Side-chain changes in a minibinder against a TlpA family disulfide reductase

The binder covered a surface made mostly of target loops, where a tryptophan and a run of small and nonpolar residues lay among charged side chains. The target was a TlpA family protein disulfide reductase from Hymenobacteraceae, and the binder was 82 residues long.

Target sequence: MKKRILLLSLLGILIMAYSAQAQQVPVIKYDGLQKLRNQPHDTLYVVNFWATWCRPCVKELPYFEAASQRYKNQPVKVLLVSMDAVEDLDTRVKPFIKKRNMQATVLLLDEVDGNSWIDKIEPKWSGAIPATMVFNNKRGVYEFREAEMTEQELTSLIEKYK

Starting binder sequence: DDDEELEERLKYLEELLRKNPEAAKAYLKEMSLEDLKALIDYMEELQISYDDDDDDDDDDYPIFFKVYYLIRSVRRELKEAQ

The two are predicted to dock like this:
């Protein structure tokens, strides 16, 4: 009885640990976002700020997924930065990603005081989402869109700077 | 009902934040963790329910997010003080 209960408990822990590793959404702070922004590679970074509760964000996500796949063999990196609360990572964000079979890289930004970092990313940004930041520091490319984007708008933006 | 009270509180917070950000923060610090969570959930539900047919000129759209981030910041601060 005790050995069977202990074995089932250990197996359950292993299964949960495996599942956590299989659905990796790195949690970053502002310093992680700053390191991303300062990347020196000759790569077009397409950074989209979204949340599971943001309906216009969710409507445009398929376009970013499609772009991630379309450009996977080119120097273009699509990064989906979730503004969801970190407490909702396992209960909302990861299930959302799984249900939609999202393949693009997803990060969670755990910064509670948006007013302390949003202006540092883009002075004209109100903090409203969706928002998309596109940059290539090697080529001096930078654009910021505080708006929902159509697939054609996203594609045109990437093609312009890739 | 609960939504009507939350809507009135949100409108009050938006106005308060425009006039006096320190007063808005102080008001939030007097709220319980449960009430702060209810405001957060209500504001998120408004964004989930967002309808493209809403023709509002959203001069208030930036303030909505500023209030949202302030509530989350205060709630985190109060939770960490426990």

Every structure and effect on binding described here was a model's prediction, and none was measured.

In the starting model, the binder's third helix lay against target Trp53, with binder Glu44 paired to target Arg92. The following loop reached target Arg55 and Lys59. The fourth helix also met Trp53, and extended across target Met83, Ile118 and the loop from Ser126 to Ile129. Each design made one change to the parent sequence, meaning the best sequence up to that point.

The first design, F65Q in the fourth helix, was predicted to be severely damaging. Binder Phe65 had rested against target Trp53, Gly127, Ala128 and Ile129, and with glutamine the model could not place the binder reliably. A polar amide was probably a poor substitute for a broad nonpolar ring.

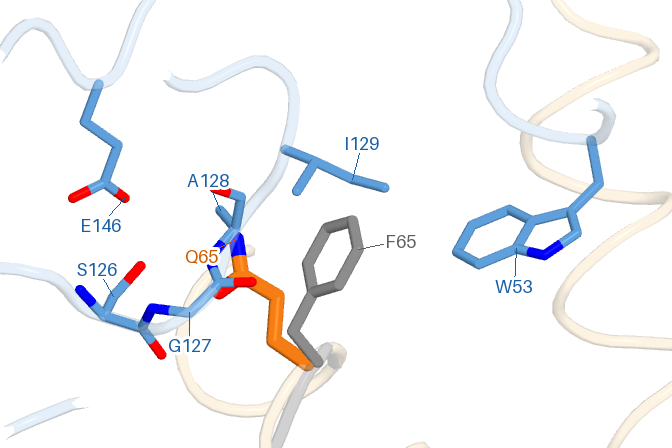
F65Q laid onto the parent's pose, with the old side chain gray, the new one orange, and target residues including Trp53 and Ser126 to Ile129 blue. Only one of the repeated predictions is pictured each time, with dashes for its possible hydrogen bonds; only those that persist from model to model count as bonds in the text.

Y61H, in the same helix, was predicted to be neutral. The tyrosine had touched target Ala128 and hydrogen-bonded to the backbone of Ile129, whereas the shorter histidine made no lasting contact. The tyrosine's interactions therefore seemed dispensable.

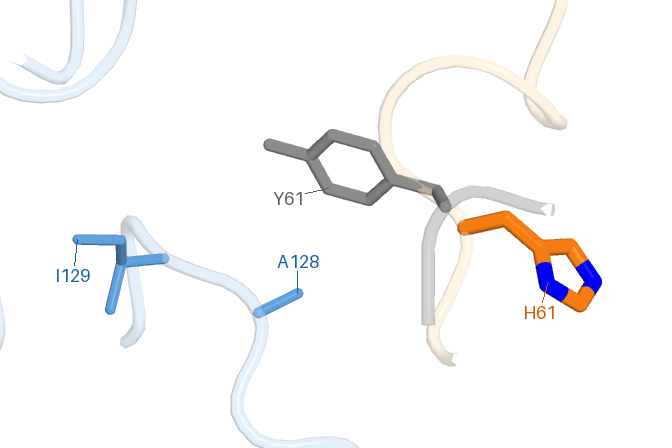
Y61H beside target Ala128 and Ile129.

With E44R in the third helix, the binder was predicted to bind much more weakly. Arginine still lay against target Trp53 and traded the salt bridge to Arg92 for one to Asp88, which had been an unfavorable neighbor for glutamate. However, binder Tyr50 and Arg72 lost their hydrogen bonds to target Arg55 and Met83, suggesting a disturbance beyond the changed position.

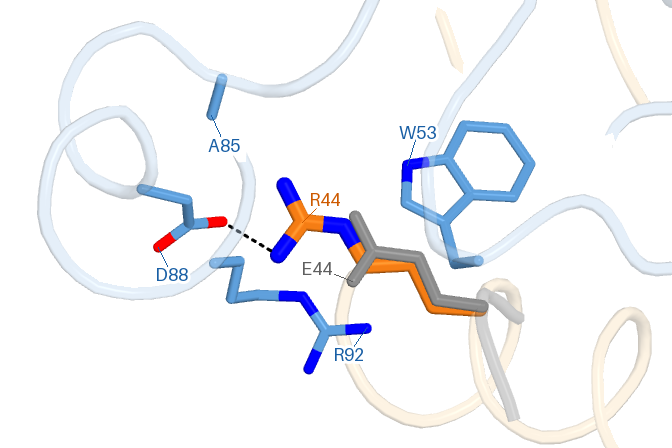
E44R with target Trp53, Asp88 and Arg92.

I48V, also in the third helix, was predicted to be tolerated, with no real gain. Valine kept both the packing and the backbone-to-backbone hydrogen bond with target Trp53, so isoleucine's extra carbon apparently added little.

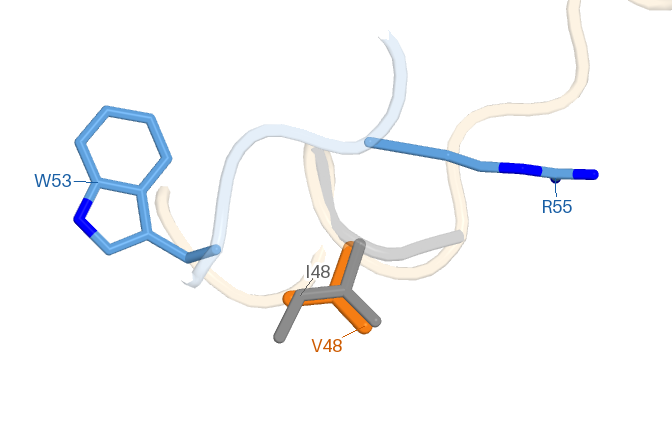
I48V near target Trp53 and Arg55.

The predicted effect of F65I was strongly negative. Isoleucine reached target Trp53 and Gly127 but not Ala128 or Ile129. The binder shifted, and its Ile48 lost the backbone bond to Trp53. Nonpolar character alone seemed insufficient without the ring's shape and reach.

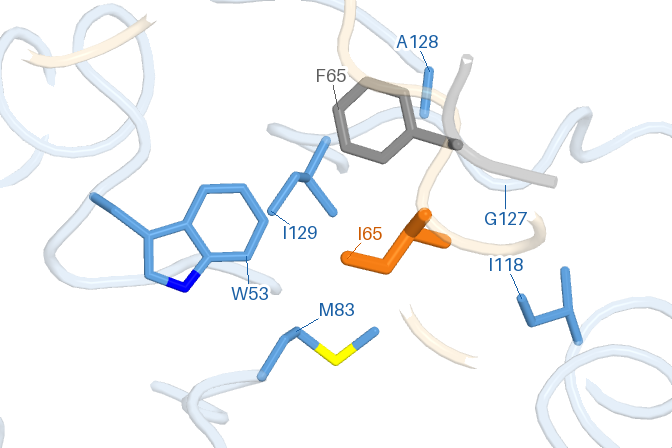
F65I with target Trp53 and Gly127 to Ile129.

F65A was predicted to be highly deleterious. No dependable binding arrangement emerged, presumably because a methyl group could not span the space between target Trp53 and the loop around Ala128.

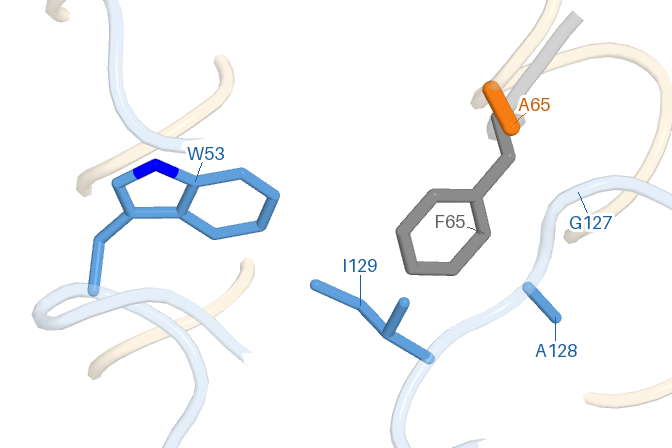
F65A with target Trp53 and Gly127 to Ile129.

I48A was predicted to be advantageous, and it entered the parent sequence. Alanine made the same backbone bond and packing contact with target Trp53 as isoleucine, so the contacts did not explain the gain. Alanine's greater preference for helices may have contributed.

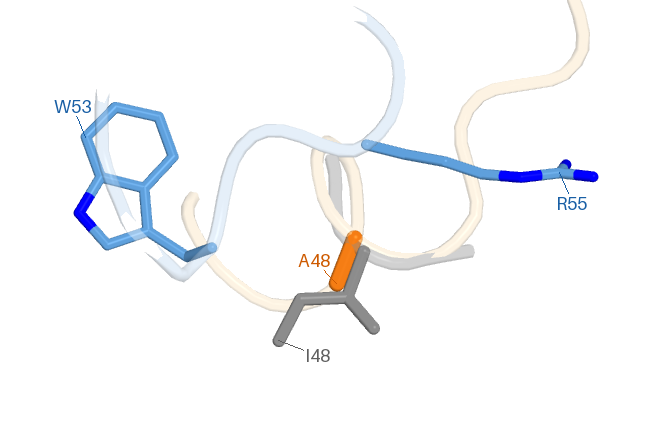
I48A near target Trp53 and Arg55.

On this new parent, E44K was predicted to weaken binding. Lysine stayed against target Trp53 and paired with Asp88, but it put a positive charge near Arg92, glutamate's former partner. As with arginine, a bridge to Asp88 did not appear to make up for the one lost.

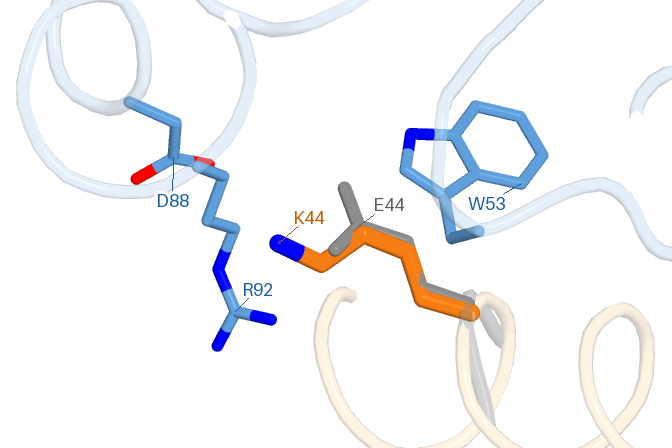
E44K with target Trp53, Asp88 and Arg92.

For E44F, the predicted effect was markedly negative. The ring lay against target Trp53 and Arg92 but could form no salt bridge. Binder Tyr68 gained a hydrogen bond to Trp53, while binder Gln47 and Ala48 lost their backbone bonds to Arg55 and Trp53, and Tyr50 left target Pro56. The bulky ring may have unseated the end of the third helix.

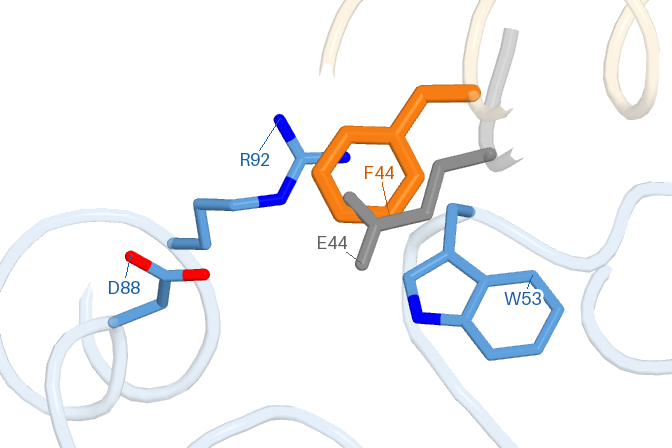
E44F with target Trp53, Asp88 and Arg92.

F65Y was predicted to be tolerated, leaving binding about level with the parent, which kept phenylalanine. Tyrosine preserved the contacts with target Trp53, Gly127, Ala128 and Ile129, supporting the idea that the flat aromatic ring was what mattered.

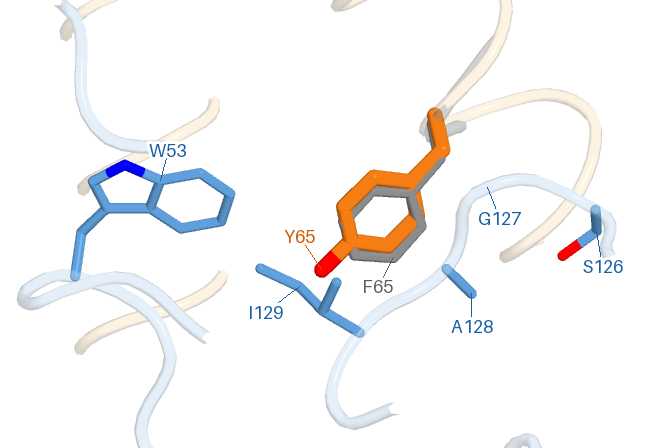
F65Y with target Trp53 and Ser126 to Ile129.

The design carrying A48E was predicted to bind about as tightly as its parent. Glutamate retained the interactions with target Trp53 and formed a salt bridge to Arg92, but binder Glu44 lost its own bridge to that arginine. The pairing seemed merely to have changed hands, and alanine was kept. Evidently position 48 did not have to be small.

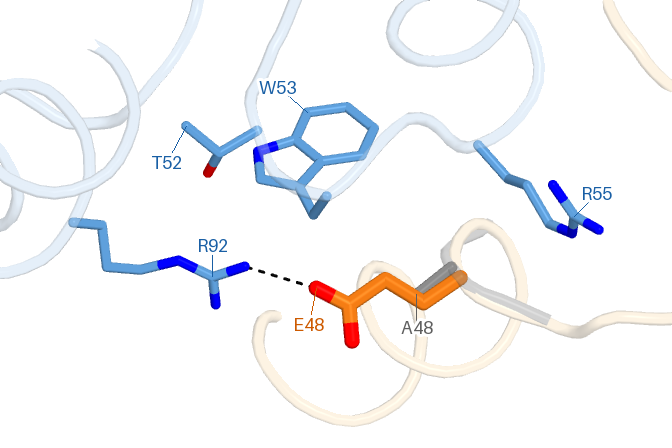
A48E with target Trp53, Arg55 and Arg92.

Y61R was predicted to be beneficial and joined I48A in the parent sequence. In the preceding parent, Tyr61 had only leaned on target Ala128, without its initial bond to Ile129. Arginine made a hydrogen bond to the Ile129 backbone. Its long, flexible hydrogen-bond donor may have suited that backbone better than either tyrosine or histidine.

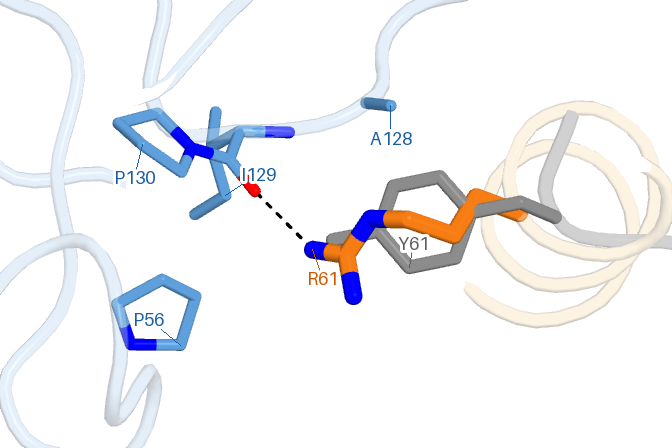
Y61R with target Pro56, Ala128, Ile129 and Pro130.

Y50K, in the loop after the third helix, was predicted to be neutral and was not retained. The backbone hydrogen bond to target Arg55 survived, but the contact with Pro56 went. Binder Ala48 regained a contact with Trp53 that had lapsed in this parent, and binder Asp52 paired with Arg55 and was no longer close to the like-charged target Glu148. These gains and losses may have canceled.

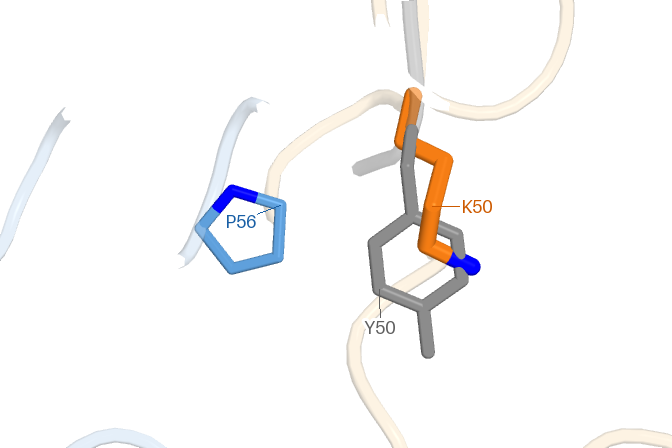
Y50K beside target Pro56.

F65R was predicted to make binding far weaker. Arginine hydrogen-bonded to target Ser126 and touched Gly127 and Ala128, but missed Trp53 and Ile129. Binder Gln47, Tyr50 and Arg61 lost their respective holds on target Arg55, Pro56 and Ile129. A new salt bridge from binder Lys37 to target Asp88, and packing of Ala48 against Trp53, apparently could not offset the missing ring.

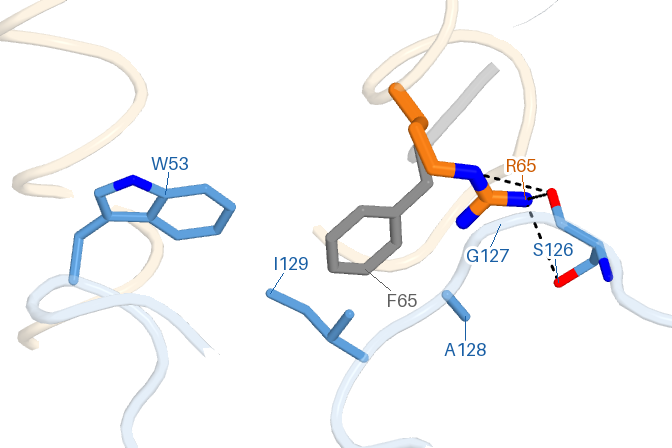
F65R with target Trp53 and Ser126 to Ile129.

F65A, now made alongside Ala48 and Arg61, was predicted to be very damaging. This time the binder could be placed, but alanine touched only target Ala128. The earlier gains had not relieved the dependence on a ring at this position.

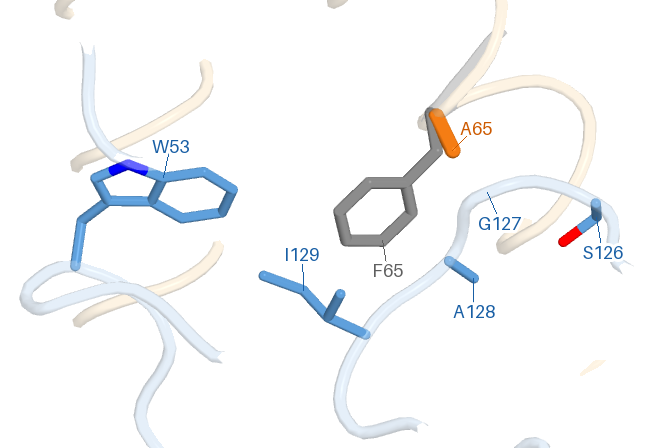
F65A with target Trp53 and Ser126 to Ile129.

Y68V, about a turn further along the fourth helix, was predicted to be deleterious. The tyrosine had lain against target Trp53, while valine, probably too short to reach it, kept no consistent contact with the target.

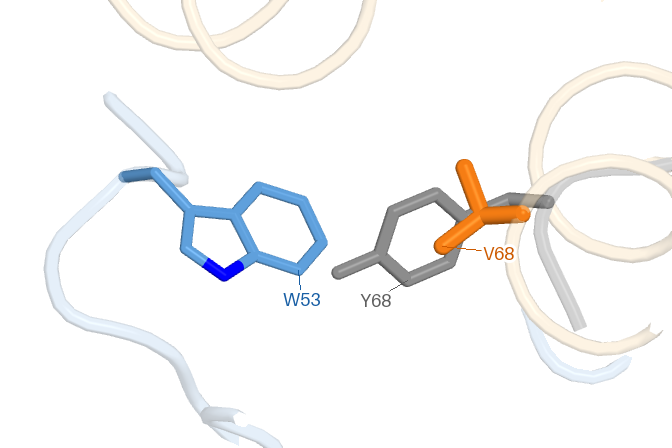
Y68V beside target Trp53.

The predicted effect of Y68R was severely negative, and the model no longer settled on a position for the binder. Arginine had the length that valine lacked, but its charged, flexible side chain was presumably ill suited to replace a ring against target Trp53.

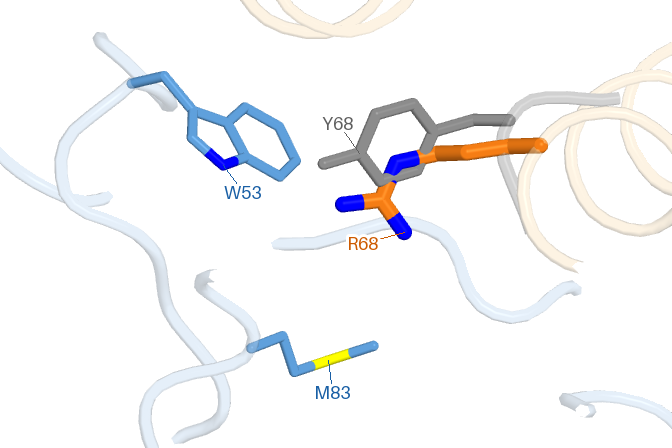
Y68R with target Trp53 and Met83.

The best design overall carried I48A and Y61R. It was predicted to bind more tightly than the starting sequence, and its interface was modelled with confidence.

Final binder sequence: DDDEELEERLKYLEELLRKNPEAAKAYLKEMSLEDLKALIDYMEELQASYDDDDDDDDDDRPIFFKVYYLIRSVRRELKEAQ

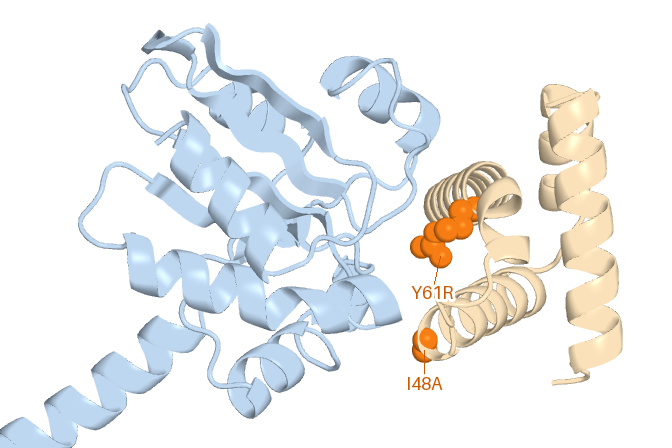
The final complex, with the target pale blue, the binder pale orange and the side chains that differ from the start as orange spheres.

Taken together, the predictions favored a binder that surrounded target Trp53 with aromatic rings and anchored itself to the nearby backbone. Binder position 65 needed phenylalanine or tyrosine to span Trp53 and Gly127 to Ile129, and the small, branched, polar and charged replacements all fared much worse. Position 68 favored tyrosine over valine or arginine. Position 44 favored glutamate facing target Arg92, and the predictions argued against a positive charge or a phenyl ring there, even though target Asp88 offered a partner for the former.

Position 48 bonded through its backbone and did best with alanine or glutamate, while position 61 favored arginine reaching the backbone of target Ile129. Position 50 accepted either tyrosine or lysine. Binder Tyr69, Arg72 and Arg76 also held the target around Met83, Ile118, Val112 and Asp110, but they were never varied, so their preferences remained unknown.